A tryptophan sits in a loop, near a histidine and several glutamates, on the manganese transport regulator from Actinomycetaceae. That protein is the target here, and the binder is a nanobody. Nothing has been measured at the bench: every structure and outcome below is a computed prediction.

The target: MSEASSDYSTVVEDILKLVWSAEEAGRDGVKPKDIGEHMGVVPSTTTENVQRLVRQGLVTHEPYGRVRLTEQGRGVALGMVRRHRLLETYLHEALGFSWDEVHEEAEILEHAVSERLLNRLDKVLGYPTRDPHGDPIPRADGSSDEIPGAPLDTLPVGNGGEVERLPDRDPQALRAWEEAGLVPGAHVVVRASEAGGIVVSLEDGQMVHIKDTQASGIIVRG

The starting nanobody: QVQLQESGGGLVQAGGSLRLSCTTSGFSVGVNLMSWFRQAPGEEREFVGEIRGLGGTLRYADSVKGRFTISRDNAKNTFYLQMNSLKTEDTAVYYCARSRNGNGRYISRLYDPWGQGTQVTVSS

Structure prediction before any mutation:
């Protein structure tokens, strides 16, 4: 008997996680267009999927509006985020995957992993609170910590602090950052802030240029 | 409750050997990345070596390669540092730690937890 099954299809789970990630980042839900692009499907399929989620009580969507999680939808999304982030942590810590590789692998595995297996992974890892990129791992009871600090792009030149979290969707950026030592726990100082990006210095004096699109996702605690 | 405890330190003559132990609880030593660091008086903590994940991939600082060996015993949940051909320069407090993203860099927040340390003194 498989404990890997969820009550929802892969498509439903992916959409809920997408909306949750947008809300975690401070955005007001997700446009249906962005859901379609993320899922790689045409607008009519996107509309059908969103309407199904509305009927299941997992999201709200007003005509021409954004898709937002209900409380029930948020609960499902947190469960998926927990699966994703625990799998990333296990892949990185136990199996030696680099931090730019773990996201893609976790995307494949998260839909199949049973709660029993997931809880065993959690235990052997010592109940980690953060994944390799610094994102909070929701606990089994659905609670999750907040990331302390502020987005890098809100810090004035001359200010800095400890990196708490970095975005995990650009493998090339992650490889470059790891090589430079720009990882959770690193200390950075903003040296320049210009159109197109931010330059930070690390403790060893190395300079790293960070694109605007990434800077808001890097959280620094001063 | 995740805990680390070092033991096995002491006084030894140059050319001698010591074996340090790091007993762990609250997580599996065989799954996690485990590191040894050392700190001589007046110095920063420096990386000694590590063992990574299920495959047991080893990495050592250049200063100890060929003289120090890291191992673990998963059944005892214990992590070891075998130190041979000891030099006076090896005198330090030795710490075990679980790495989260340290990759041999001393940034204390990349390791959680740290042990309390055990003194190794190498006399001439």
């Amino acid at each position: 008997m498989s404990e890997a099954s969820s009550d929802y299809s892969t498509v439903v789970e992916d959409i809920l996680k997408l909306v949750w990630s947008a809300e975690e980042a401070g955005r007001d839900g997700v446009k249906p267009k962005d859901i379609g692009e993320h899922m790689g499907v045409v607008p009519s399929t996107t509309t059908e999927n969103v309407q199904r989620l509305v009927r299941q009580g997992l999201v709200t969507h007003e005509p021409y509006g954004r898709v937002r999680l209900t409380e029930q939808g948020r609960g499902v999304a947190l469960g998926m985020v927990r699966r994703h982030r625990l799998l990333e942590t296990y892949l990185h810590e136990a199996l030696g995957f680099s931090w730019d590789e773990v996201h893609e692998e976790a995307e494949i595995l998260e839909h199949a992993v049973s709660e029993r297996l997931l809880n065993r992974l959690d235990k052997v890892l010592g109940y980690p609170t953060r994944d390799p990129h610094g994102d909070p791992i929701p606990r089994a009871d659905g609670s999750s910590d907040e990331i302390p600090g502020a987005p890098l792009d809100t810090l004035p030149v001359g200010n800095g602090g400890e990196v708490e979290r970095l975005p995990d969707r650009d493998p090339q950026a992650l490889r470059a950052w790891e090589e430079a030592g720009l990882v959770p726990g690193a200390h950075v100082v903003v040296r320049a802030s210009e159109a197109g990006g931010i330059v930070v210095s690390l403790e060893d004096g190395q300079m790293v240029h960070i694109k605007d699109t990434q800077a808001s996702g890097i959280i620094v605690r001063g | 409750q995740v805990q680390l405890q070092e033991s096995g330190g002491g006084l030894v003559q140059a050319g001698g050997s010591l074996r340090l132990s790091c007993t762990t609880s609250g997580f599996s030593v065989g799954v996690n990345l485990m590191s040894w660091f050392r700190q001589a008086p007046g110095e920063e903590r420096e990386f000694v070596g590590e063992i990574r994940g299920l495959g047991g991939t080893l990495r050592y600082a250049d200063s100890v390669k060929g003289r120090f060996t890291i191992s673990r015993d998963n059944a005892k949940n214990t992590f070891y540092l075998q130190m041979n051909s000891l030099k006076t320069e090896d005198t330090a407090v030795y710490y075990c730690a679980r790495s989260r993203n340290g990759n041999g860099r001393y940034i204390s927040r990349l390791y959680d937890p740290w042990g309390q340390g055990t003194q190794v003194t190498v006399s001439s």

Residues are numbered sequentially along each chain, without an antibody scheme. Initially, the binder's CDR1 and CDR2 loops meet the target around Ala94 and Val124, while CDR3 reaches toward its Glu162 and Gly185. Each round mutates the incumbent, the best binder so far.

## Round 1: N32H and S99G

The binder's Asn32 hydrogen-bonds to the backbone of target Val124, and Ser99, in CDR3, grazes target Glu93. Do N32H and S99G improve the fit?

No, predicted binding worsens, and both are dropped. The variant cannot be placed reliably, so its contacts offer no explanation.

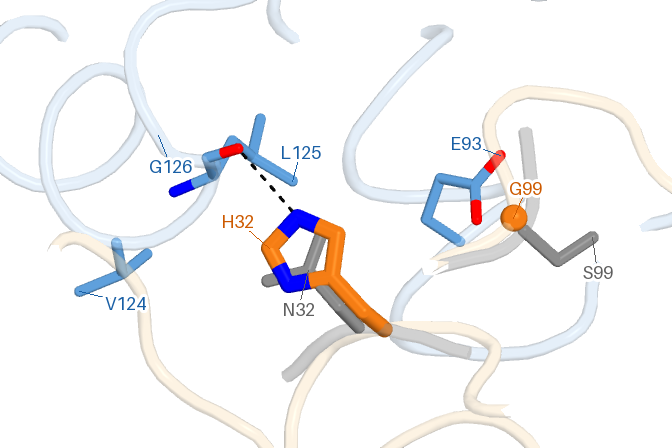
N32H and S99G near target Glu93, Val124 and Leu125, with old side chains gray, new ones orange and target residues blue. Throughout, dashed lines are the polar contacts of just the one model drawn; the text follows the consensus of the predictions, so the two can differ.

## Round 2: S28T and R109H

In CDR1, Ser28 rests against target Val124, their backbones hydrogen-bonded. In CDR3, Arg109 forms a salt bridge with target Glu162. Do S28T and R109H leave binding intact?

Yes, and they are predicted to improve it, so both stay. Thr28 keeps serine's contacts, while His109 hydrogen-bonds to target Glu162, Glu164 and Arg221. That polar network may help, though bonds also rearrange elsewhere and neither mutation is tested alone.

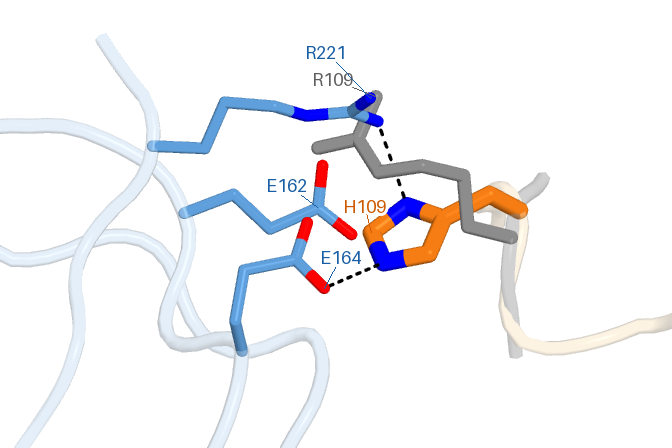
R109H beside target Glu162, Glu164 and Arg221, with the old binder laid onto the new pose.

## Round 3: L54N, G102E and R105G

Leu54, in CDR2, shares a backbone hydrogen bond with target Ala94. In CDR3, Gly102 has no steady partner and Arg105 pairs with target Asp204. Is binding lower or higher after L54N, G102E and R105G?

Far lower, the prediction says, and the incumbent stands. No dependable pose emerges. Losing a positive charge and adding a negative one may suit this acidic surface poorly, but the blame cannot be apportioned.

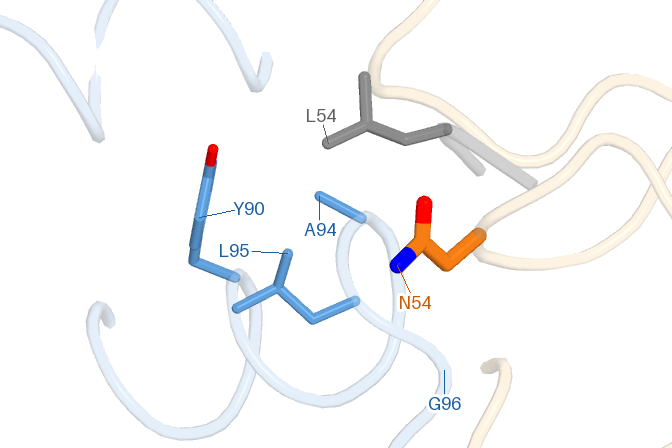
L54N laid onto the earlier pose, near target Tyr90, Ala94 and Leu95.

## Round 4: N32H

The binder's Asn32 bonds to the backbone of target Val124 and now leans on target Leu125. What would you expect N32H alone to do?

It is predicted to weaken binding greatly, and is rejected. There is no trustworthy pose to inspect, but the bulkier ring may not fit where asparagine sits in this particular design.

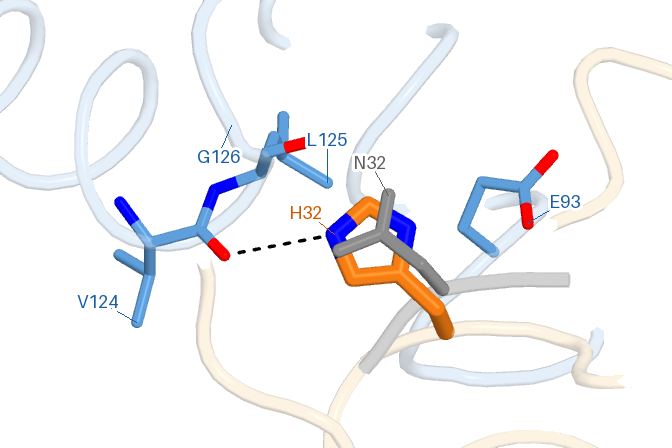
N32H near target Glu93, Val124 and Leu125.

## Round 5: V31Q and Y106L

Val31, in CDR1, nestles against target Ala94 and Val124, while Tyr106, in CDR3, only brushes target Gly185. Suppose we swap in V31Q and Y106L: is that an upgrade?

No, it is a large predicted downgrade, and neither is kept. The binder's placement becomes uncertain. A plausible culprit is the longer, polar glutamine on a hydrophobic patch, though Y106L could contribute.

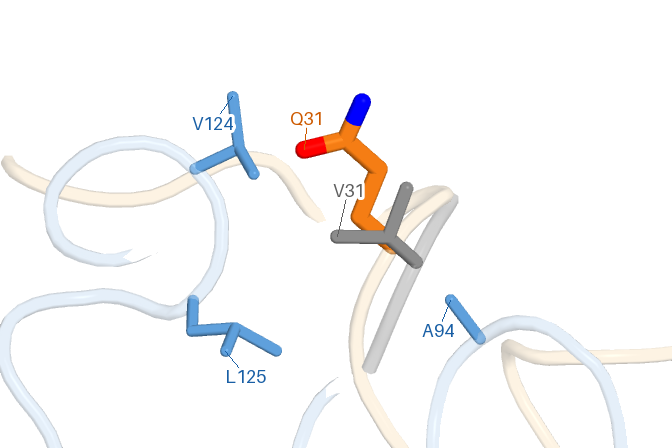
V31Q laid onto the earlier pose, near target Ala94, Val124 and Leu125.

## Round 6: N103F, H109R and L110Y

In CDR3, Asn103 scarcely reaches target Val183, His109 holds its polar network, and Leu110 lies against target Pro184. Do N103F, H109R and L110Y weaken or strengthen the grip?

They strengthen the modelled grip and are all carried forward. Phe103 settles among target His92, Trp99, Glu178, Val183 and Pro184. Arg109 forms salt bridges with target Glu162 and Glu203. Tyr110 bonds to the backbone of target Gly181 and covers target Val183, Gly185 and Ala186.

The aromatic rings probably bury more surface, although the credit belongs to the set. The pose also shifts, and the binder's Asn32 trades target Val124 for Glu93.

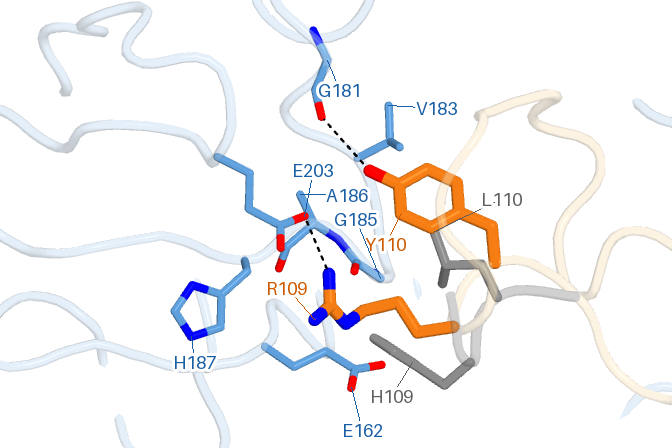
H109R and L110Y near target Glu162, Gly181, Val183 and Glu203, with the old binder laid onto the new pose.

## Round 7: T28S and F103G

The binder's Thr28 holds target Val124, and its Phe103 fills the pocket beside target Trp99. Do T28S and F103G make the surfaces more complementary?

No, computed binding worsens sharply, so the incumbent remains. Ser28 preserves threonine's contacts, but Gly103 makes no lasting contact. The emptied pocket is the likelier cause.

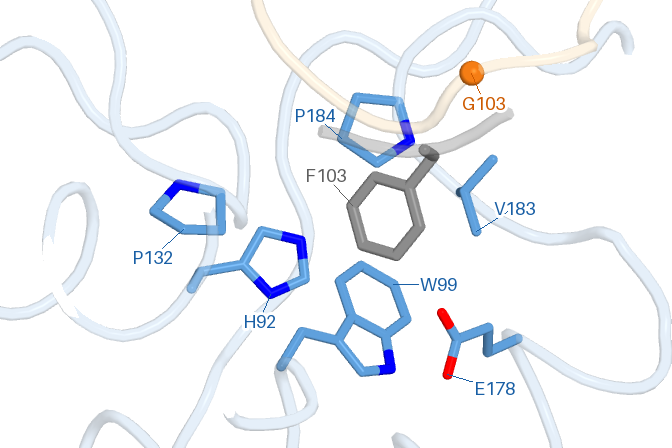
F103G among target His92, Trp99, Val183 and Pro184.

## Round 8: Y106G

The binder's Tyr106 has no steady contact with the target. Does binding survive Y106G?

Yes, it even improves in the prediction, and the mutation stays. Gly106 has no steady partner either, while the binder's Asn101 now rests against target Pro184 instead of bonding to its backbone. The contacts do not explain the gain; perhaps glycine lets CDR3 bend more comfortably.

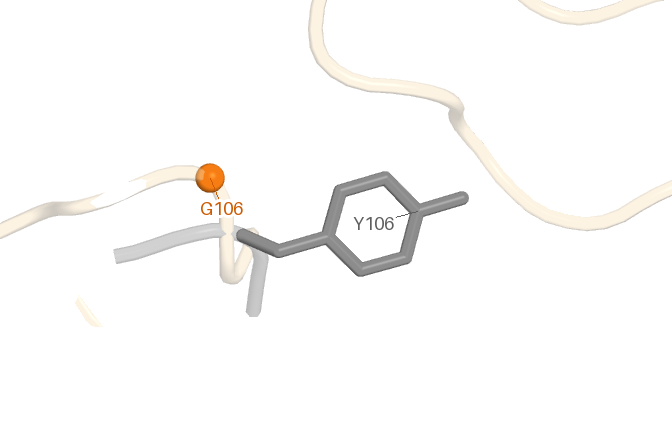
Y106G, with no target residue close enough to draw.

## Round 9: N32H and S99G

The binder's Asn32 now bonds to target Glu93, and its Ser99 has no regular partner. Do N32H and S99G lower or raise binding in this setting?

They raise predicted binding, and both join the incumbent. His32 keeps the Glu93 bond, presses against target Leu125 and bonds to its backbone. Gly99 makes no steady contact, but neighbouring Arg100, Asn101 and Gly102 gain polar links to target Glu164, Asp131 and Glu93, respectively.

This same pair lost in round 1. The intervening mutations and shift in pose may have made room for histidine.

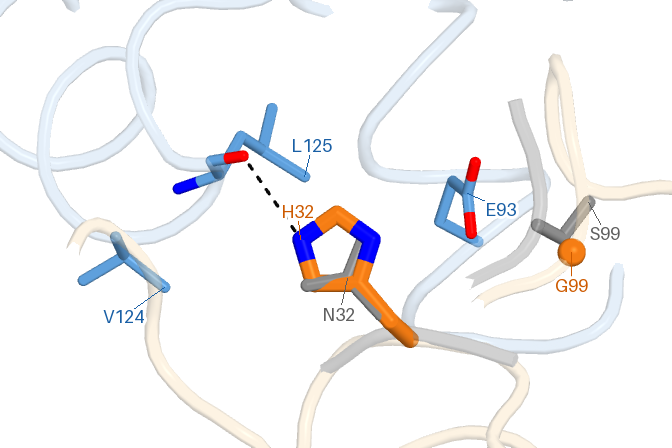
N32H and S99G near target Glu93, Val124 and Leu125.

## Round 10: V31F and N101M

The binder's Val31 fits against target Ala94, Val124 and Leu125. Its Asn101 bonds to the backbone of target Asp131 and touches target Pro184. What, if anything, should V31F and N101M do?

They are expected to weaken binding severely, and are discarded. With no reliable pose, the cause is open: phenylalanine may crowd valine's niche, and methionine lacks asparagine's hydrogen-bonding amide.

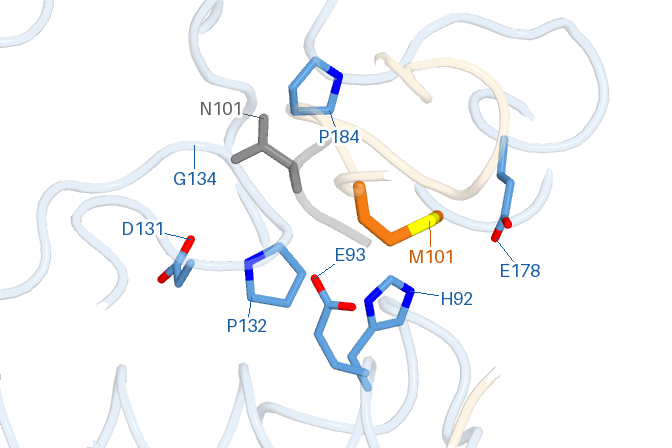
N101M laid onto the earlier pose, near target Asp131, Pro132 and Pro184.

## Round 11: F103L and Y110L

The binder's Phe103 occupies its pocket, and its Tyr110 lies along the target between Gly181 and Ala186. Would swapping in F103L and Y110L be an upgrade?

No, the model gives a steep downgrade, so the rings stay. Leu103 misses target Glu178 and Pro184, while Leu110 loses target Ala186 and the Gly181 bond. CDR1 also loosens. Hydrophobic character alone seems insufficient without the rings' reach.

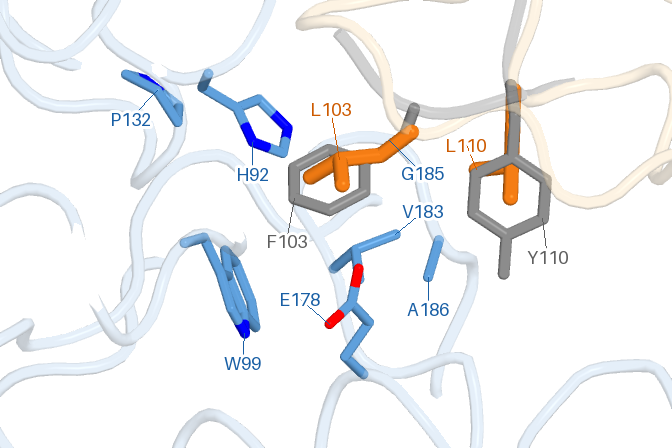
F103L and Y110L near target Trp99, Glu178, Val183 and Ala186.

## Round 12: H32N and Y110L

The binder's His32 links target Glu93 and Leu125, and its Tyr110 bonds to target Gly181. Do H32N and Y110L loosen or tighten the hold?

They loosen the predicted hold, and neither is adopted. Asn32 retains only Glu93, and Leu110 again gives up target Gly181 and Ala186. Each smaller residue sacrifices packing and a bond to the target's backbone, so both may contribute.

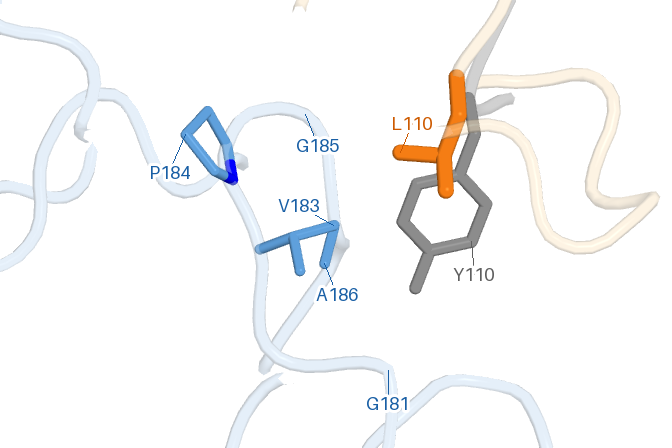
Y110L beside target Gly181, Val183, Gly185 and Ala186.

## Round 13: R105Y

The binder's Arg105 bonds to the backbone of target Glu178 and touches target Gly181. Does R105Y improve complementarity?

No, predicted binding is about the same, and arginine stays. Tyr105 keeps both contacts and adds target Val183, suggesting that a positive charge is dispensable here in this pose.

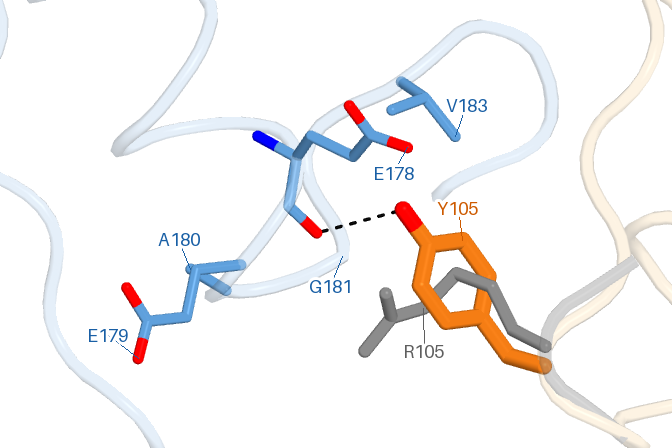
R105Y near target Glu178, Gly181 and Val183.

## Round 14: G53R

Gly53, in CDR2, just skims target Glu93 and Ala94. Does G53R leave binding intact?

No, it badly impairs modelled binding and is dropped. Arg53 bonds to the backbones of target His92 and Glu93, but the binder's Val31 and Leu54 lose their backbone bonds to target Ala94. The long side chain probably wedges the surfaces apart.

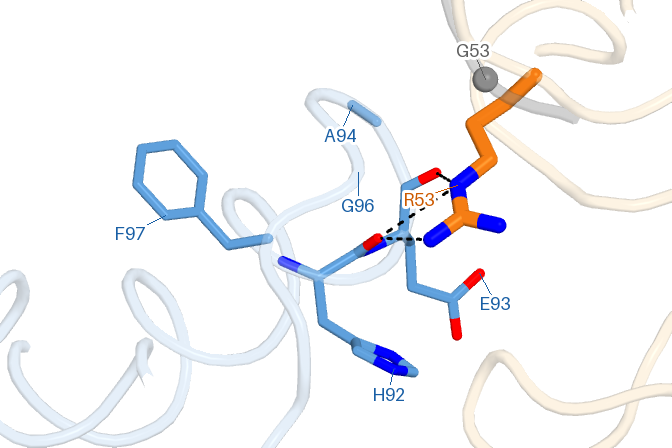
G53R near target His92, Glu93 and Ala94.

## What this target wants

The best design is the incumbent from round 9, carrying S28T, N32H, S99G, N103F, Y106G and L110Y. It is predicted to bind far better than the start, with moderate confidence in the interface.

Its sequence: QVQLQESGGGLVQAGGSLRLSCTTSGFTVGVHLMSWFRQAPGEEREFVGEIRGLGGTLRYADSVKGRFTISRDNAKNTFYLQMNSLKTEDTAVYYCARGRNGFGRGISRYYDPWGQGTQVTVSS

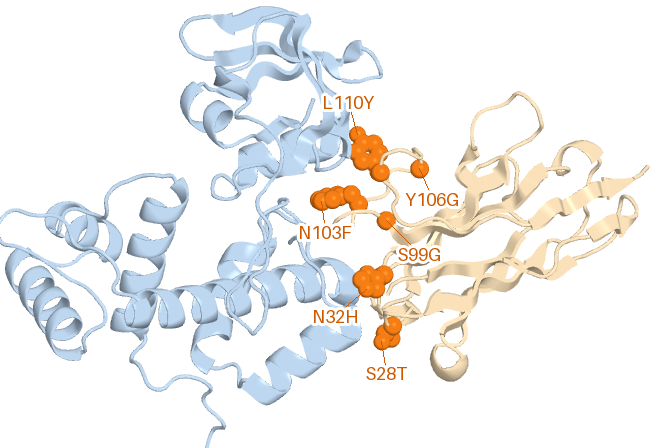
The final complex, with the target pale blue, the binder pale orange and side chains that differ from the start as orange spheres.

The predictions favor a close approach to the target's helices at Ala94 and Val124, with backbone hydrogen bonds from binder positions 28, 31 and 54. A compact hydrophobic residue at 31 and glycine at 53 appear to suit that spacing. The binder's His32, paired with Gly99, is favored only in the later design.

In CDR3, they favor Phe103 beside target Trp99, Tyr110 reaching the backbone of target Gly181, and arginines at 100 and 109 facing the target's glutamates. Binder position 106 does better with glycine than tyrosine, while 105 accepts arginine or tyrosine.

They argue against bulk at binder position 53 and, less certainly because those mutations came in groups, against enlarging 31 or shrinking the aromatics at 103 and 110.